The surface covered by the binder was a mostly helical face of a DUF4878 domain-containing protein from Dinghuibacter, where a patch of aromatic and other nonpolar side chains lay between charged and polar ones. The binder was a 63-residue helical minibinder. All structures and effects on binding described here were computed, and experiments would be needed to confirm them.

Target sequence: MRKYTYLLLALVAGLWSACHAPYAKPSDPTEAGRDFINATLKADYAIADGYILQDTLNQSTYRRYKQQYTSLPDAEKDSYAKASLVIYSVDKPSDSTAVIDFSNTYKNERSRVFLVRKGGEWWVDFAKMFTDTTSAK

Starting binder: LRVLRRMRELMARFLKNPESVSYEEMREAADEIARVPKESFTSKEQFFIRFFLIPVKEAEEAQ

Predicted complex (target, then binder):
Amino acid sequence: MRKYTYLLLALVAGLWSACHAPYAKPSDPTEAGRDFINATLKADYAIADGYILQDTLNQSTYRRYKQQYTSLPDAEKDSYAKASLVIYSVDKPSDSTAVIDFSNTYKNERSRVFLVRKGGEWWVDFAKMFTDTTSAK
Amino acid sequence: LRVLRRMRELMARFLKNPESVSYEEMREAADEIARVPKESFTSKEQFFIRFFLIPVKEAEEAQ
Repeated sequence: MRKYTYLLLALVAGLWSACHAPYAKPSDPTEAGRDFINATLKADYAIADGYILQDTLNQSTYRRYKQQYTSLPDAEKDSYAKASLVIYSVDKPSDSTAVIDFSNTYKNERSRVFLVRKGGEWWVDFAKMFTDTTSAK
Repeated sequence: LRVLRRMRELMARFLKNPESVSYEEMREAADEIARVPKESFTSKEQFFIRFFLIPVKEAEEAQ
């Protein structure tokens, strides 16, 4: 067995790890929200999961969302993955909160994502997307 | 209407504890609300329907 064959395989494995550098959450809430929404459109749960605020309600609501989304036909999932994010506004009520009003080019229906800063990171209050009553009143 | 009341009760259960509502309950709700005009629902209810009920219906119809 040639030493260079094992070294080459080790190099390729190392390259693969380096090419998959760990995702780093942005310090800017607008970019964090953009990254989260895009990750959900593409079913990139390695990224999207890391944004969900770590209380029981947020985690269980998000798990049900993922369950429902993965049940969609492949054609529907492909359509979401090809969609572009459309941001209508970003509101920053405080240094630790942000609200992004958005839609996507596949489903032209407006939604809001709520972000909170905790422990130096931006988190999504996913459950609040469904309980907030501040729209169009 | 009775359909609106039932959907709202299901939604309240779901939002307090998503695990308290089965897939079959979601499917039945999706079927029931299919005949109701979208305008009968609040924005919050329409958001819940889009995210949790419509996908169940679409998954069933694709089979």

The binder's third helix lay against target Tyr65, Met129 and Phe130, while the end of its first helix and the following loop covered the target helix around Arg64. Each mutant was made from, and compared with, the best design up to that point, called the parent sequence.

The first mutant was Phe14Tyr/Pro55Gly/Glu58His. Binder Phe14 had rested on target Arg64, Pro55 on target Gln68 and Leu72, and Glu58 had paired with target Lys107 near target Glu76. The mutant ranked far worse. No reliable binding pose emerged, so the loss could not be assigned to any one replacement.

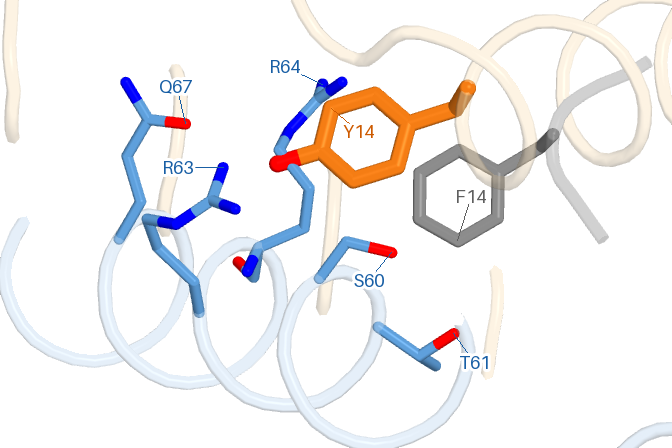
Phe14Tyr overlaid on the parent pose, with the old side chain gray, the new one orange, and target residues including Thr61 and Arg64 blue. Dashes in these pictures mark polar contacts in a single prediction; a bond that most other predictions lack is treated as absent in the text.

Phe14Tyr/Glu19Gly/Val36Ile changed the same phenylalanine, along with Glu19, which had formed a salt bridge to target Arg63, and Val36, which had no lasting contact. It was a far poorer predicted binder and could not be placed with confidence. The added hydroxyl, the missing charge or a more flexible loop might each have contributed.

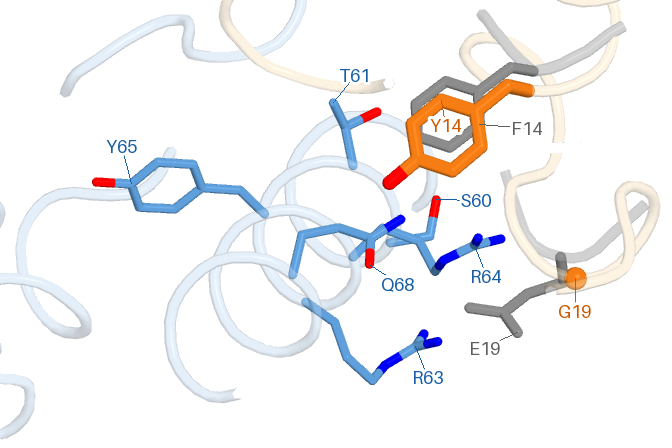
Phe14Tyr and Glu19Gly overlaid on the parent pose beside target Arg63 and Arg64.

In Phe14Leu/Pro18Ala/Ala59Leu, the ring on target Arg64 was replaced together with Pro18, which had sat against target Leu57, Ser60 and Thr61, and Ala59, which had grazed target Ser71 and Pro73. The set was predicted to impair binding severely. Its pose was uncertain, perhaps because two contacts with one target helix were disturbed together.

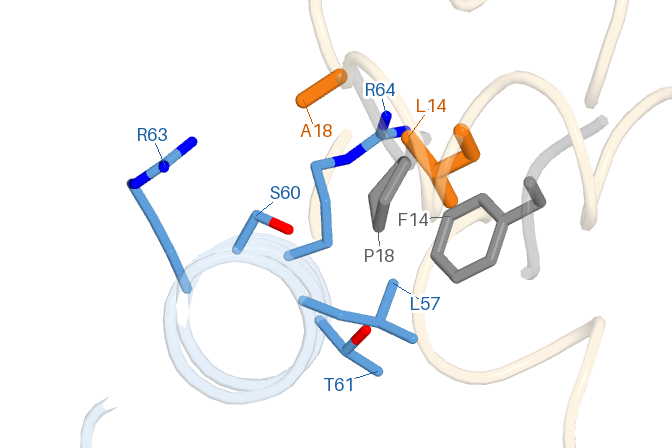
Pro18Ala and Phe14Leu overlaid on the parent pose near target Leu57, Thr61 and Arg64.

Phe14Met altered that contact with target Arg64 alone. It ranked far worse, with no dependable pose. Methionine kept the nonpolar character, so the result suggested that a flat, rigid ring was what suited the arginine.

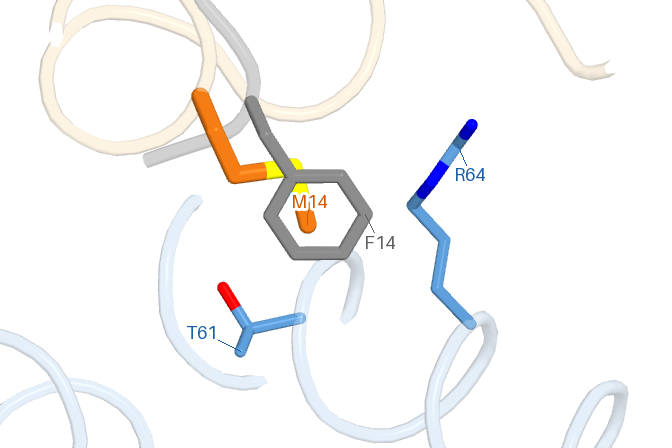
Phe14Met beside target Thr61 and Arg64.

Phe47Ser/Phe51Asn/Phe52Leu replaced three rings on the binder's third helix. All had touched target Phe130, with Phe47 also reaching target Met129 and the other two target Tyr65. The combination was predicted to destabilize the complex greatly. No clear pose remained, plausibly because so much nonpolar surface was removed at once.

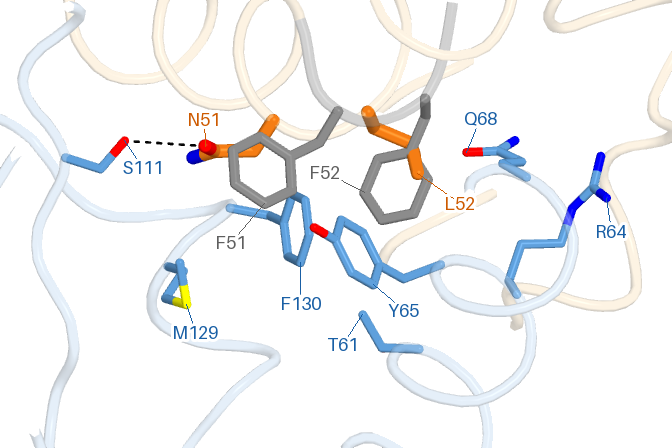
Phe52Leu and Phe51Asn near target Arg64, Tyr65 and Phe130.

Phe47Glu put a carboxylate in place of the ring lying on target Met129 and Phe130. It was a far better predicted binder and became the parent sequence. Glu47 still leaned on target Phe130 and gained a hydrogen bond to target Ser111. The position apparently straddled the edge of the nonpolar patch, where glutamate could offer its methylenes to the ring and its tip to the hydroxyl.

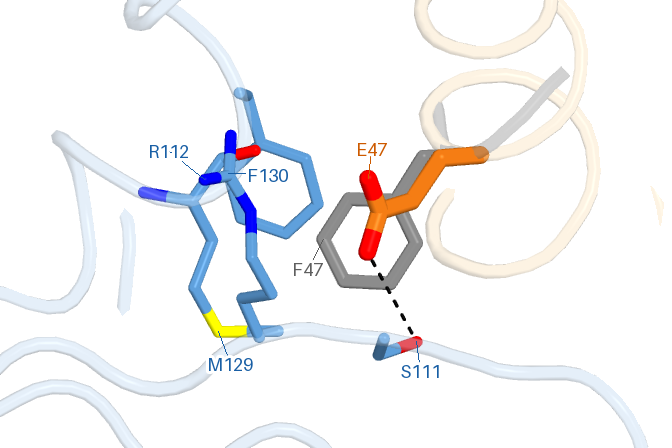
Phe47Glu among target Ser111, Arg112, Met129 and Phe130.

Phe52Tyr added a hydroxyl to the ring nestled among target Arg64, Tyr65 and Phe130. This was expected to hurt badly, and the mutant had no trustworthy pose. The site probably lacked either room or a hydrogen-bond partner for the extra oxygen.

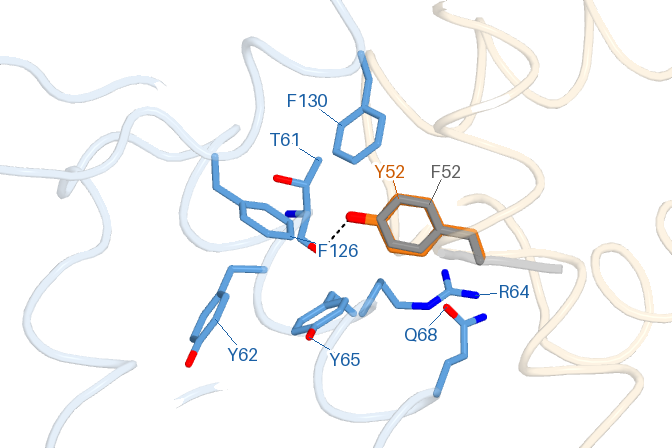
Phe52Tyr among target Thr61, Arg64, Tyr65 and Phe130.

Lys44Arg/Val56Ala/Glu58Leu came next. Binder Lys44 had hydrogen-bonded to the backbone of target Met129, Val56 had brushed target Gln68, and Glu58 had lain on target Leu72 close to target Glu76. The mutant ranked better, and all three replacements were carried forward. Arg44 lay against target Phe130 and Thr131, Ala56 kept the light contact, and Leu58 stayed on target Leu72 without placing two negative charges together. Binder Tyr23, Met26 and Phe52 gained packing on the target helix, while Pro55 loosened from target Gln68. Relief of repulsion was a plausible contributor, though no replacement was tested alone.

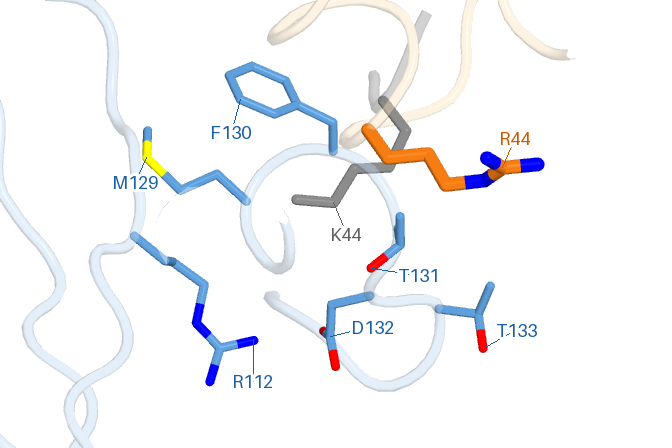
Lys44Arg beside target Met129, Phe130 and Thr131.

Phe52Gln placed an amide where the ring had contacted target Thr61, Arg64, Tyr65 and Phe130. It was predicted to impair binding greatly and yielded no settled pose. Taken with the tyrosine result, this pointed to a site that needed a wholly nonpolar side chain.

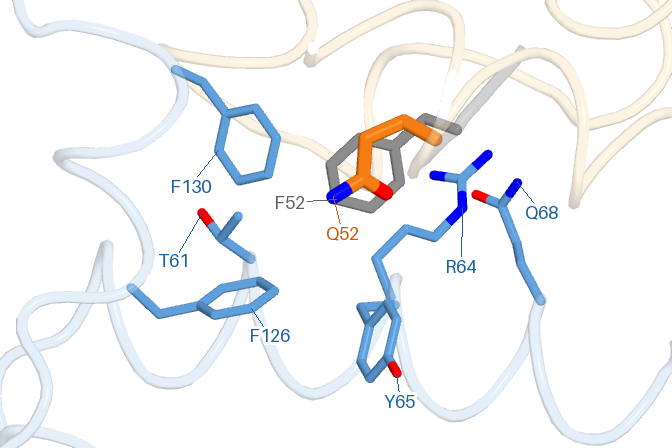
Phe52Gln overlaid on the parent pose among target Thr61, Arg64, Tyr65 and Phe130.

In Phe14Val/Leu58Thr/Glu60Met, the first two positions had touched target Arg64 and Leu72 respectively, while binder Glu60 had no regular partner. The mutant was a poorer predicted binder. Thr58 reached target Leu72, Pro73 and Glu76, but neither Val14 nor Met60 held a contact. Binder Pro18 shifted from target Leu57 and Thr61 toward Arg64, which binder Met26 no longer touched, suggesting that the ring at 14 had also braced its neighbours.

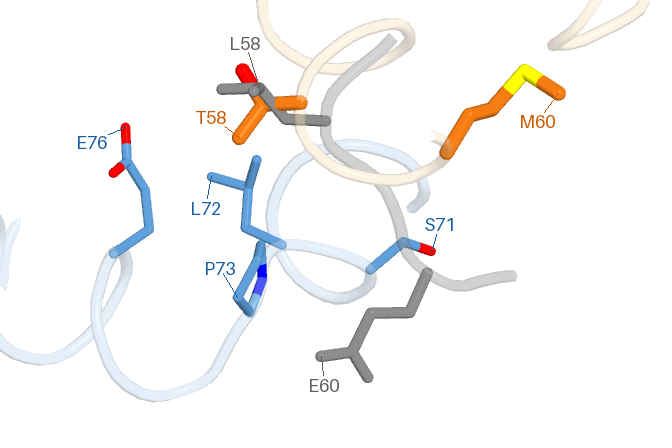
Leu58Thr and Glu60Met with target Leu72, Pro73 and Glu76.

Pro18Glu/Phe48Ile/Ala59Tyr changed the proline on target Leu57, Ser60 and Thr61, a ring that skimmed target Phe130, and an alanine against target Ser71. It ranked far worse. Without a reliable pose, a charge in the loop and crowding at binder position 59 remained only possible causes.

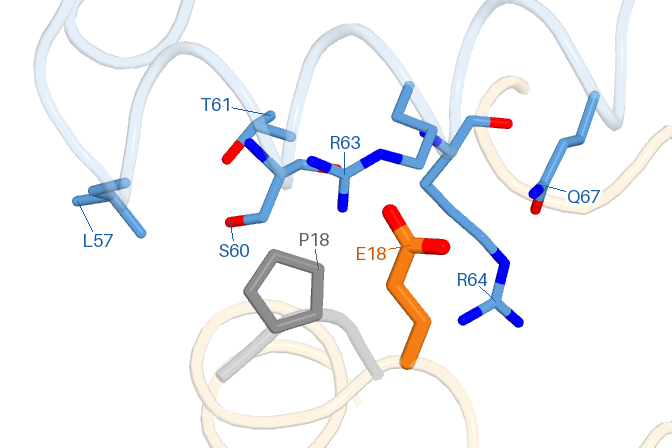
Pro18Glu overlaid on the parent pose near target Leu57, Ser60 and Thr61.

Glu47Pro/Phe48Ile/Arg50Ala involved two residues bordering target Phe130, along with Arg50, which had paired with target Glu109 and bonded to the backbone of target Arg110. Both Glu47 and Arg50 had hydrogen-bonded to target Ser111. The mutant was predicted to destabilize the complex severely, and its placement was unresolved. It probably lost those polar links, and proline may also have distorted the helix.

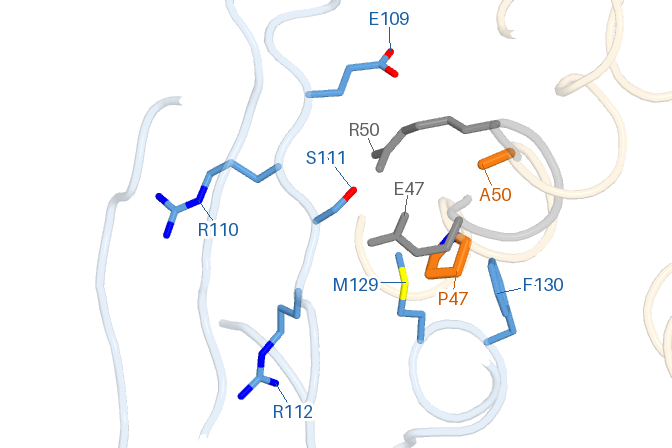
Glu47Pro and Arg50Ala overlaid on the parent pose near target Glu109, Arg110 and Ser111.

Before Leu15Ala/Phe51Leu/Pro55Phe, binder Leu15 had covered target Phe130 and Thr131, Phe51 had met target Tyr65, Met129 and Phe130, and Pro55 had lightly touched target Gln68 and Leu72. The replacements were expected to hurt greatly. No convincing pose was found, possibly because two side chains around target Phe130 shrank together.

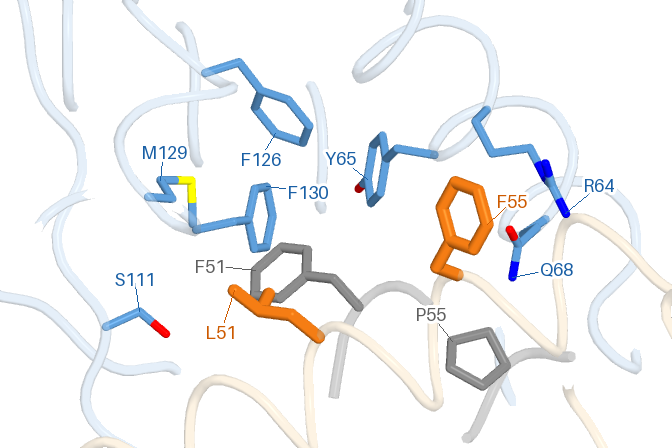
Phe51Leu and Pro55Phe overlaid on the parent pose near target Tyr65, Gln68 and Phe130.

Pro18Ser/Pro55Glu/Ala59Trp replaced the prolines by target Thr61 and Gln68 and the alanine on target Ser71. It was a far poorer predicted binder, with no well-defined pose. Lost proline rigidity or the bulk of tryptophan could have been responsible.

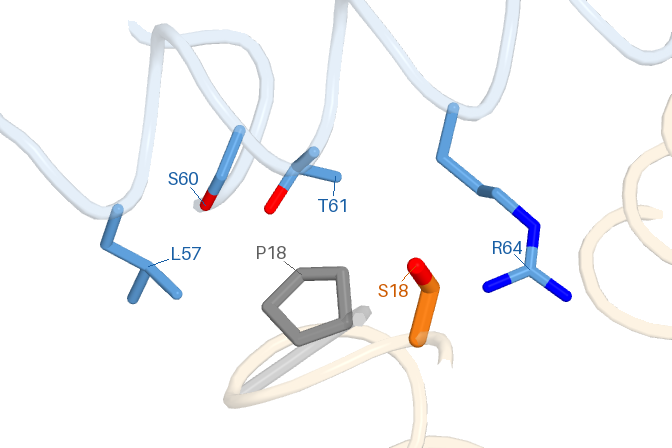
Pro18Ser overlaid on the parent pose beside target Leu57, Ser60 and Thr61.

In Tyr23Asn/Arg35Asp/Phe51Tyr, binder Tyr23 had lain on target Arg64 and Gln68 and bonded to the nearby backbone, Arg35 had made no persistent contact, and Phe51 had touched target Tyr65, Met129 and Phe130. The mutant was predicted to improve binding and became the parent sequence. Asn23 hydrogen-bonded to target Arg64, Tyr51 retained the ring's contacts, and binder Glu47 gained a bond to the backbone of target Arg112. The new polar bonds may have helped, although the credit could not be divided among the replacements.

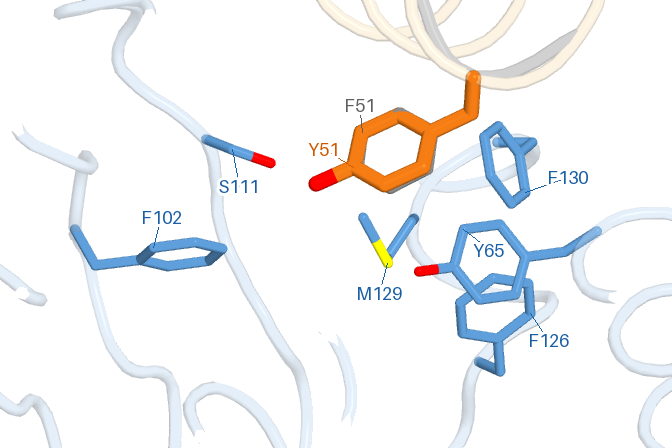
Phe51Tyr among target Tyr65, Ser111, Met129 and Phe130.

Glu47Phe restored the original ring where glutamate had touched target Phe130 and bonded to target Ser111 and Arg112. It ranked worse. The ring lay against target Ser111, Met129 and Phe130 but could form neither hydrogen bond, supporting the idea that polar bonds mattered more here than added packing.

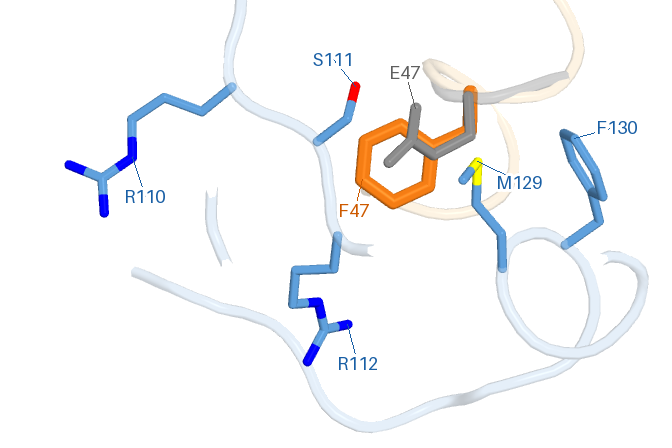
Glu47Phe beside target Ser111, Arg112, Met129 and Phe130.

Pro18Ile/Asn23Ser/Lys38Arg changed the proline on target Leu57, Ser60 and Thr61, the asparagine bonded to target Arg64, and a lysine by then without a stable partner. It ranked about the same and was not carried forward. Ile18 preserved the proline's contacts and Arg38 formed a salt bridge with target Glu109, while binder Met11 and Glu47 gained packing. However, Ser23 lacked the hydrogen bond and binder Glu19 lost its bridge to target Arg63, so gains and losses may have cancelled.

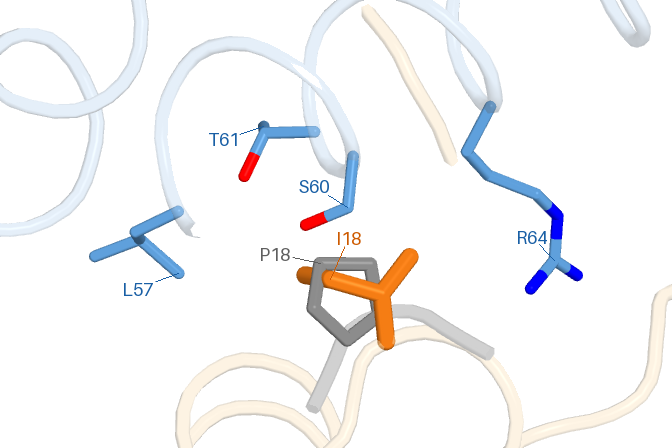
Pro18Ile against target Leu57, Ser60, Thr61 and Arg64.

Phe14Met was then made in this later parent sequence, where the ring touched target Thr61 and Arg64. It was predicted to impair binding. Methionine only grazed target Thr61 and no longer lay on target Arg64, again suggesting that a flexible chain could not stand in for the ring.

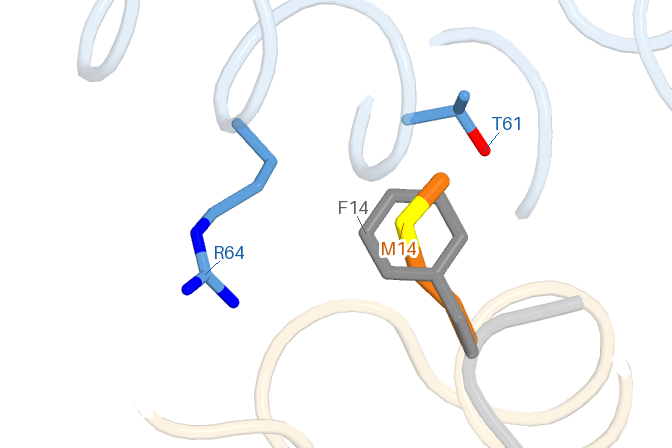
Phe14Met near target Thr61 and Arg64.

The best design overall carried Tyr23Asn/Arg35Asp/Lys44Arg/Phe47Glu/Phe51Tyr/Val56Ala/Glu58Leu. It ranked far better than the starting binder, and its interface was predicted with confidence.

Final binder: LRVLRRMRELMARFLKNPESVSNEEMREAADEIADVPKESFTSREQEFIRYFLIPAKLAEEAQ

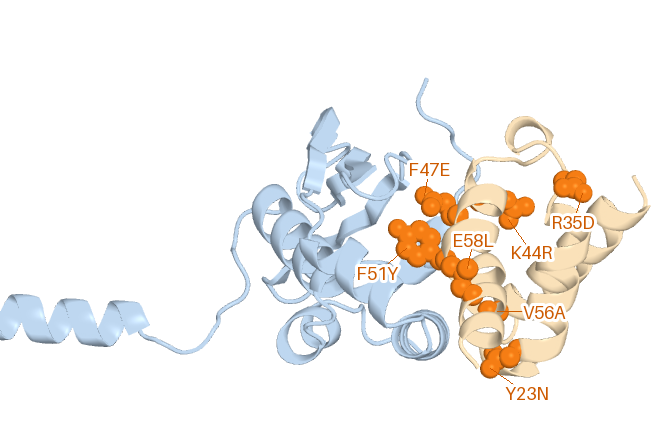
The whole final complex, with the target pale blue, the binder pale orange and the side chains that differ from the start as orange spheres.

The predictions favored a binder that enclosed target Tyr65 and Phe130, using rings at binder positions 51 and 52 with Leu15 and Arg44 alongside. Position 52 preferred phenylalanine, whereas 51 also accepted tyrosine. On the target helix, they favored binder Phe14 against target Thr61 and Arg64, a nonpolar proline or isoleucine at 18, and hydrogen bonds to target Arg64 from the binder's loop backbone and Asn23.

At the edge of the patch, the predictions favored polar partners. The clearest case was binder Glu47, bonded to target Ser111 and the Arg112 backbone, next to binder Arg50 paired with target Glu109. Leucine at binder position 58, near target Leu72 and Glu76, was favored only as part of a combination. The predictions argued most directly against polar groups at 52 and against exchanging Phe14 for methionine, and every other mutant that replaced Phe14 also ranked worse. Bulky residues at 59, nonaromatic residues at 51 and the loss of Pro55 or Arg50 appeared only in poorer predicted binders with several replacements, so they were suspect, though never tested alone.